Scientist: The target is a MoaD/ThiS family protein from a Theionarchaea archaeon: MSDTITLDFPFSVIGVNKSAKSQISLDGTISTVEDLFRHLSTIHEKMVRYFFDEKGEWNSIFNIFINKKSILDLNGEKTVLHPGDVVTVLFPYSGG

The starting minibinder is: MSLPPDQEPPSPEFRRFFIEQYKRLLKEIENMPAEEQYLYVAMGASAADNLDIPLPKGVEEYVEAKLRELERKVEEERRREEQQ

Predicted starting complex, target first:
């Protein structure tokens, strides 16, 4: 299982009995941030509304960091994931 | 076989911004459903840890208590829905 990332997401909020910090395998089909959340949304349908619009296209309401860097400073949802990455999901910022 | 993650800590400016945003969030969500509150409060606590942002003690204590309260509320709501 050396090809995993750590995802920090409160799965219990969406009714999933799963640890908040989870190891997710990168085997085969998950290469980018979008791939990760699309995979998870296929398994846990309640996640869809947080990361995708009604057309199924990427539209995250949350800020996403890989390690300590926002994906907006990288390649957005197309940012490639690597073994050992820590993916952090964060609430949207408020203007005032 | 290790990839070099970006391990630079966030700037002091970002740490202050994060804490101010989290405090504002904690007030703004009070009228949301418990499940949404739990999601946002849990995200903030976990992100602070993952981003190495120490929370002020008063905020940390408030968040810990709030998470316990919200966890109970969300579990109760789910049990009620499953029994319908």
């Amino acid at each position: 299982m050396s090809d995993t990332i750590t995802l920090d997401f409160p799965f219990s909020v969406i009714g999933v009995n799963k640890s908040a910090k989870s190891q997710i395998s990168l085997d085969g089909t998950i290469s980018t941030v979008e791939d990760l959340f699309r995979h998870l949304s296929t398994i846990h349908e309640k996640m869809v509304r947080y990361f995708f619009d009604e057309k199924g296209e990427w539209n995250s309401i949350f800020n996403i960091f890989i390690n300590k860097k926002s994906i907006l400073d990288l390649n957005g949802e197309k940012t490639v994931l690597h073994p050992g990455d820590v993916v952090t999901v964060l609430f949207p910022y408020s203007g005032g | 076989m290790s990839l070099p993650p970006d391990q630079e800590p966030p700037s002091p400016e970002f740490r202050r911004f994060f804490i101010e945003q989290y405090k504002r969030l904690l007030k703004e969500i009070e009228n949301m459903p418990a499940e949404e509150q739990y999601l946002y409060v849990a995200m903030g606590a976990s992100a602070a840890d993952n981003l190495d942002i120490p929370l002020p003690k008063g905020v940390e204590e408030y968040v810990e208590a709030k998470l316990r309260e919200l966890e109970r509320k969300v579990e109760e709501e789910r049990r009620r829905e499953e029994q319908q």

Colleague: All structures and binding effects here are computed, not measured.

Scientist: Binder Q7 has no steady contact, and L25 rests against target F91. Is Q7F with L25V a predicted improvement or a regression?

Colleague: An improvement, so it becomes the running best. V25 still meets F91, and F7 makes no lasting contact. Binder M43 now reaches F91 too, perhaps because valine leaves room, though neither swap is tested alone.

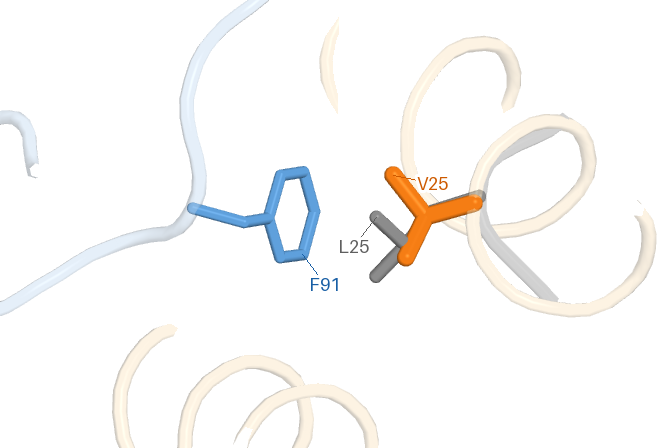
L25V beside target F91, with the old side chain gray, the new orange and the target's residues blue. In every panel, a dashed line is a polar contact in that particular model; the text counts only contacts that most of the models share.

Scientist: Binder R24 touches target S94 and hydrogen-bonds to P92's backbone; binder L51 lies against target F65 and K68. What consequence do R24Y and L51Y have?

Colleague: Predicted binding weakens. The pose shifts, Y24 lacks the P92 bond, and Y51 trades F65 for a hydrogen bond to target T88, probably poor compensation for nonpolar packing.

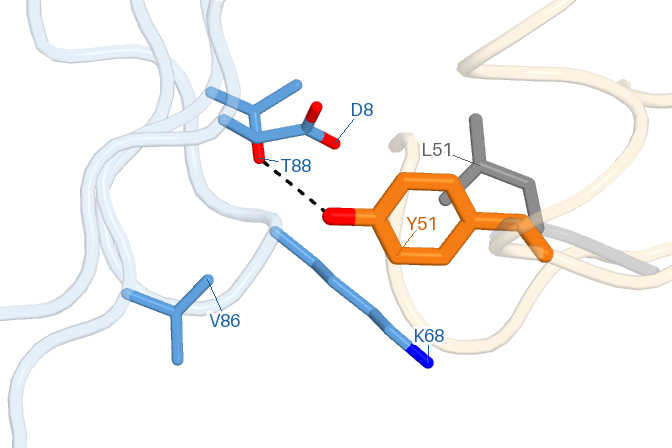
L51Y with target K68 and T88.

Scientist: Binder Q21 touches target Y93 and bonds to S94's backbone, while binder Y38 covers target V13. Before I order Q21W with Y38S, does it hurt?

Colleague: Yes, predicted binding suffers badly, and no reliable pose emerges. Tryptophan may not reproduce glutamine's hydrogen bond, and serine offers V13 little surface.

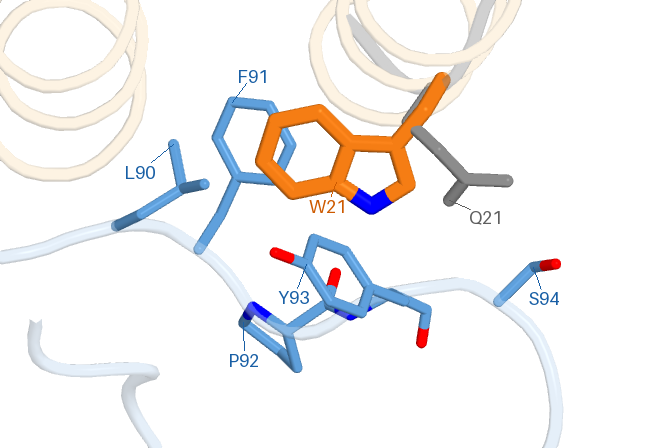
Q21W with target Y93 and S94.

Scientist: Binder L3 and F17 touch target Y93, binder Y38 meets V13, and P5 has no steady partner. Do L3F, P5M, F17M and Y38V favor binding or disfavor it?

Colleague: They strongly disfavor it in the prediction. V38 still meets V13, but F3 and M5 hold nothing and M17 only grazes Y93. Uncovering that ring may contribute.

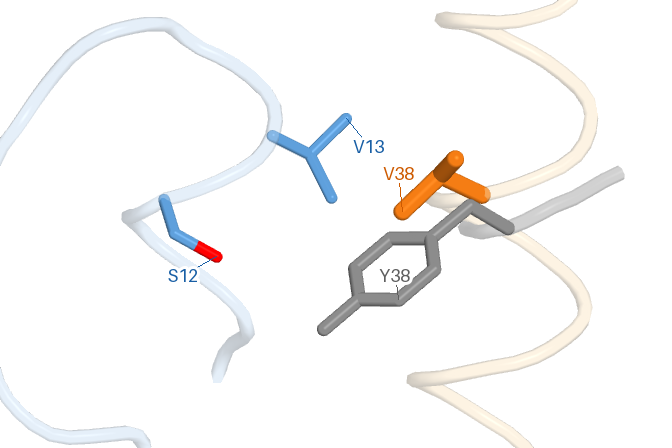
Y38V near target S12 and V13.

Scientist: Binder S46 hydrogen-bonds to target D8, and Y38 sits on V13. If Y38T and S46N were the only differences, would binding stay the same?

Colleague: No, it is expected to fall sharply. The binder can't be placed with confidence, so there are no new contacts to explain why.

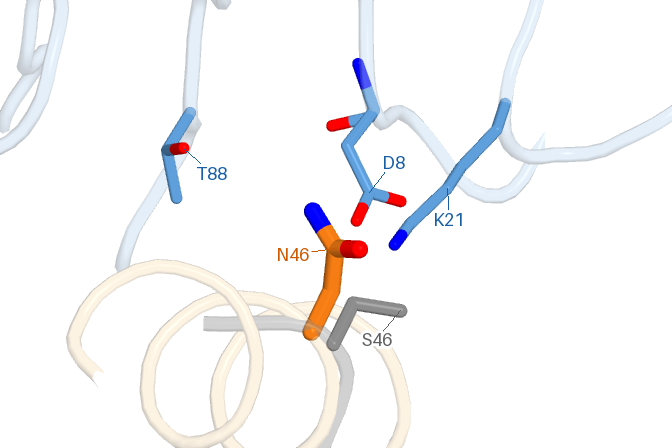
S46N with target D8, K21 and T88.

Scientist: Binder Y38 meets V13, Y40 touches target F62 and F91, and G44 grazes target L90 and F91; binder E8 has no steady contact. How do E8Q, Y38R, Y40S and G44A alter recognition?

Colleague: Modelled recognition worsens greatly, leaving no dependable pose. Removing two aromatic rings from a hydrophobic surface is a plausible cause.

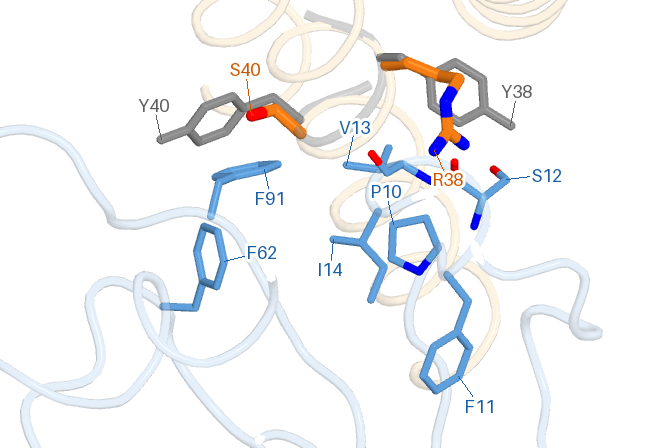
Y40S and Y38R with target V13, F62 and F91.

Scientist: Binder L39 nestles among target F9, P10, V13 and Y50; the binder's own P10 has no stable partner. Is P10V with L39K an improvement or a regression?

Colleague: A large predicted regression, with no convincing pose. Burying lysine's charge in that nonpolar pocket is probably costly.

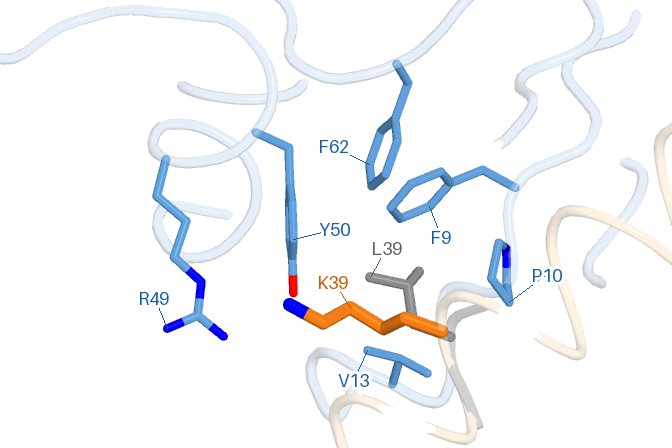
L39K with target F9, P10, V13 and Y50.

Scientist: Binder Y40 and M43 both touch target F62 and F91, and M43 also reaches target V89 and L90. What follows from Y40W with M43Y?

Colleague: Computed binding becomes much weaker, and the placement is uncertain. Two bulkier side chains may overfill a closely fitted patch.

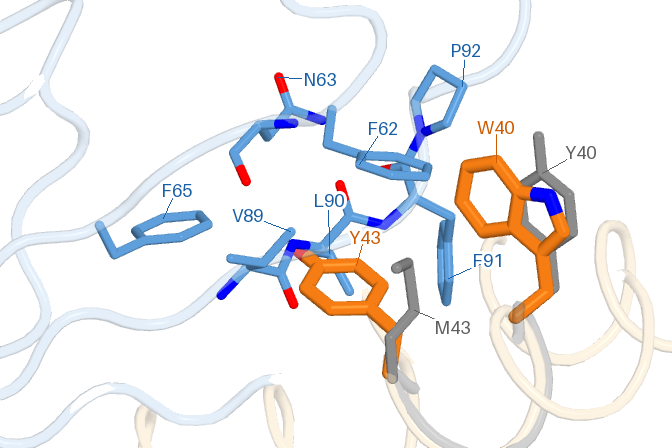
M43Y and Y40W with target F62, V89, L90 and F91.

Scientist: Binder D6 and E8 lack steady contacts, R24 bonds to target P92 and touches S94, and S46 bonds to target D8. Would D6N, E8L, R24K and S46R hurt?

Colleague: No, they help predicted binding, and all four join the running best. R46 forms a salt bridge with target D8 and leans on target P10. N6 makes a backbone-to-backbone hydrogen bond with target K68 and touches target L74. L8 grazes K68, and K24 keeps only S94. The charge pairing and anchored loop probably outweigh the lost bond.

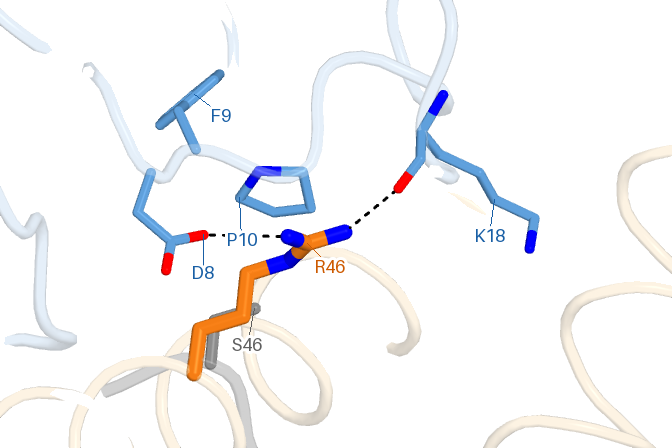
S46R beside target D8 and P10.

Scientist: At target K68, binder N6 bonds to the backbone, L8 brushes past and D52 makes a salt bridge; binder K24 touches S94. Do N6I, L8D, K24R and D52S favor binding?

Colleague: They are predicted to disfavor it. The binder's new D8 pairs with K68, S52 hydrogen-bonds to it and R24 regains P92, but I6 loses the backbone bond. That loop anchor may matter more than these replacements.

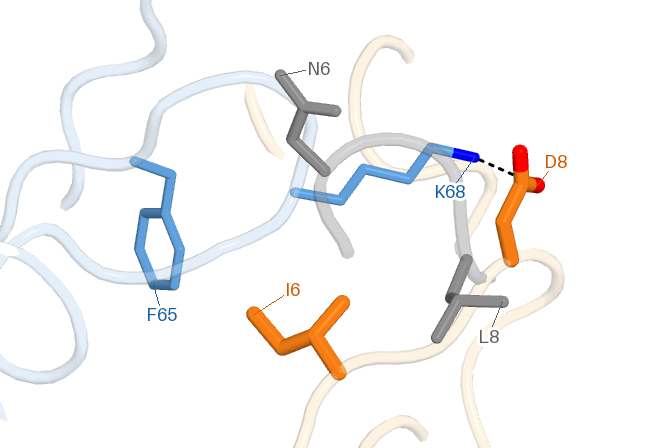
N6I and L8D with target F65 and K68.

Scientist: Binder N6 holds target K68 and L74, and R46 pairs with target D8. With only N6D and R46S, would binding remain the same?

Colleague: No, predicted binding decreases. D6 has no steady contact, and S46 offers a hydrogen bond in place of the salt bridge. This supports N6 and R46 as a pair without separating their contributions.

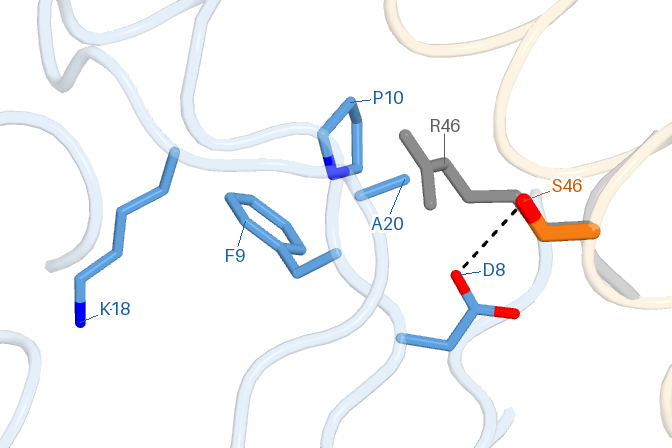
R46S near target D8 and P10.

Scientist: In the binder's first helix, R15 has no regular partner and Y22 rests on target F91. How do R15Q and Y22V alter recognition?

Colleague: Predicted recognition improves, making this variant the running best. Q15 still has no partner and V22 only skims F91, while binder R78 gains a bond to target V13's backbone. The contacts don't clearly explain the gain.

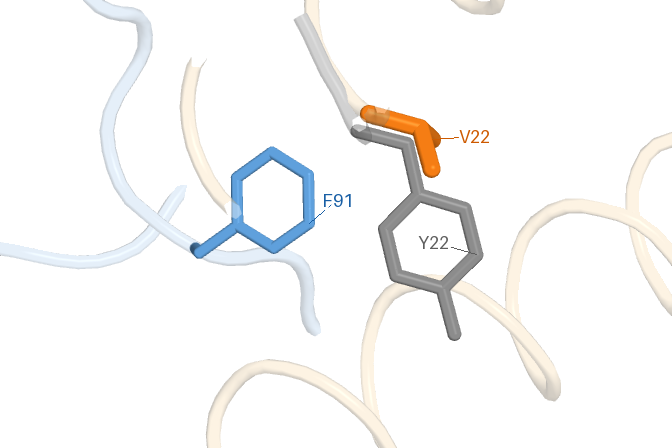
Y22V beside target F91.

Scientist: Binder L39 contacts target F9, P10, V13, Y50 and F62, and binder G44 skims L90 and F91. Is L39M with G44A a step forward or back?

Colleague: A predicted step back. A44 settles against F91, but M39 loses F9 and Y50, and binder Y38, Y40 and A42 each lose a contact. Branched leucine may fit better, or alanine's methyl may nudge the helix.

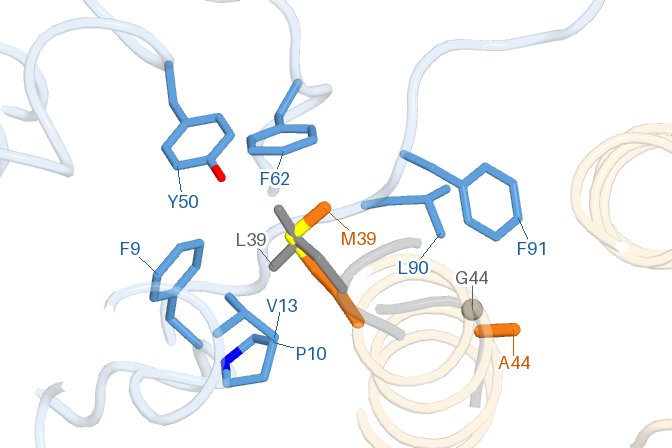
L39M and G44A with target F9, Y50, F62 and F91.

Scientist: Binder N6 bonds to target K68 and now touches target K69, while L51 lies against target F65 and K68. What do N6V and L51Y do to binding?

Colleague: It is predicted to weaken greatly, with no trustworthy pose. Tyrosine may again fit poorly at 51, and valine may disturb the loop.

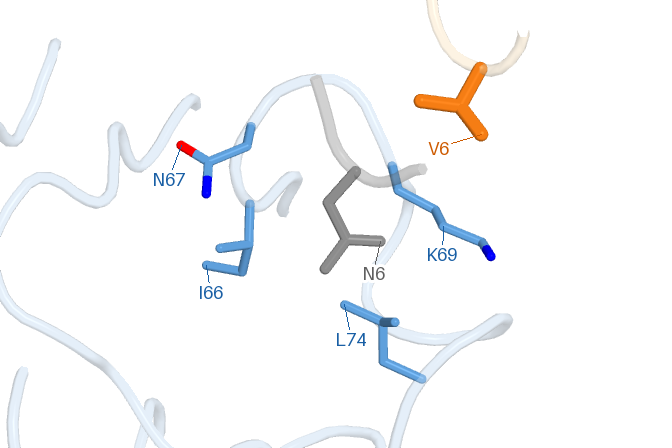
N6V with target N67, K69 and L74.

Scientist: Binder F14 spans target F65 and Y93, and Y38 covers V13. Before F14W with Y38A goes on the order sheet, does it hurt?

Colleague: Yes, modelled binding suffers heavily. W14 keeps only F65, A38 hardly reaches V13, and binder N6 and F7 lose their hold on target N67 through K69. Losses at several sites probably add up.

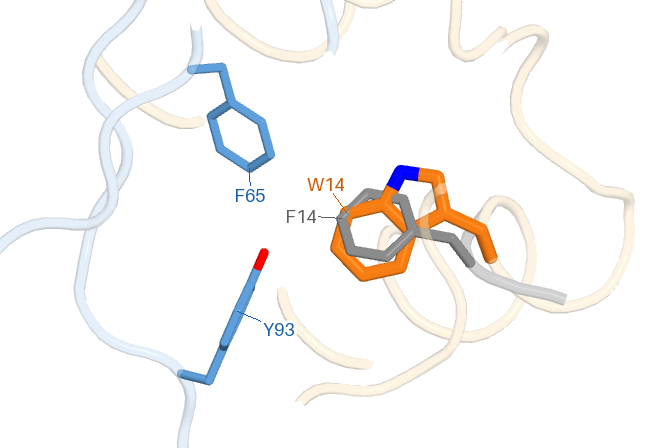
F14W beside target F65 and Y93.

Scientist: Binder Q21 meets target Y93 and S94, M43 fills the patch around target F62 and L90, N50 hydrogen-bonds to target D8 and T88, and L51 touches target F65 and K68. Do Q21K, M43L, N50I and L51D favor binding or disfavor it?

Colleague: They heavily disfavor predicted binding, and no clear pose results. Isoleucine's side chain cannot hydrogen-bond, and aspartate likely suits F65 poorly, but no single swap can be blamed.

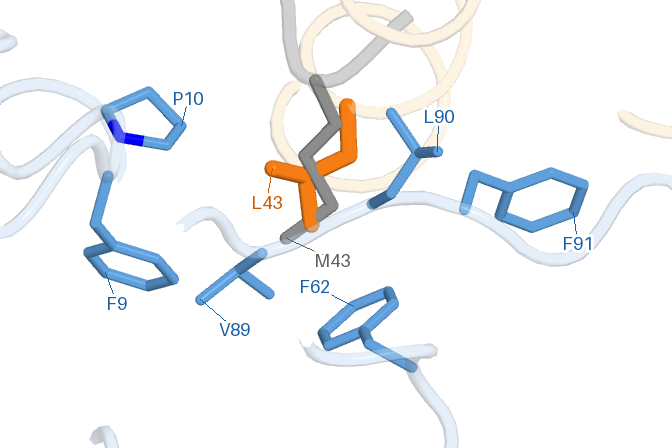
M43L with target F9, F62, L90 and F91.

Scientist: Which design comes out best overall?

Colleague: The one carrying D6N, Q7F, E8L, R15Q, Y22V, R24K, L25V and S46R, predicted to bind far better than the start: MSLPPNFLPPSPEFQRFFIEQVKKVLKEIENMPAEEQYLYVAMGARAADNLDIPLPKGVEEYVEAKLRELERKVEEERRREEQQ

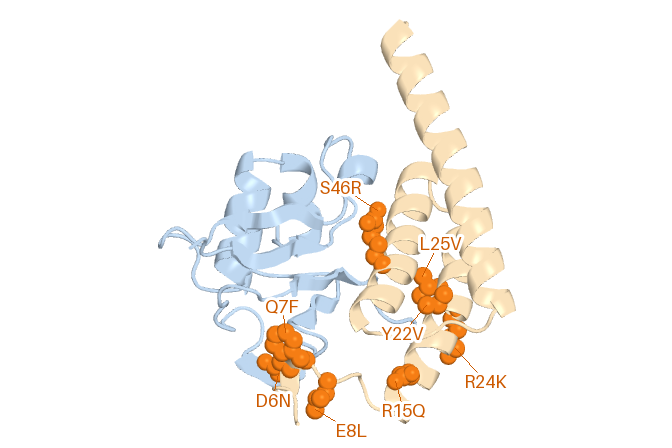
The final complex, with the target pale blue, the binder pale orange and changed side chains as orange spheres.

Scientist: So what does this target want from a binder?

Colleague: The predictions favor a snug hydrophobic face on the binder's second helix: leucine at 39 and methionine at 43 against the target's F9, P10 and F62 patch, flanked by tyrosines at 38 and 40, with leucine at 51 on target F65. Every variant replacing Y38 fares far worse, although each carries other swaps.

Around that core, they favor arginine at 46 and asparagine at 50 facing target D8, glutamine at 21 for target S94's backbone, and asparagine at 6 and aspartate at 52 by target K68. Small valines are accommodated at binder positions 22 and 25. The combined swaps argue against charge at 39 or 51, tyrosine at 51, extra bulk at 40 and 43, and giving up the loop's backbone hydrogen bond.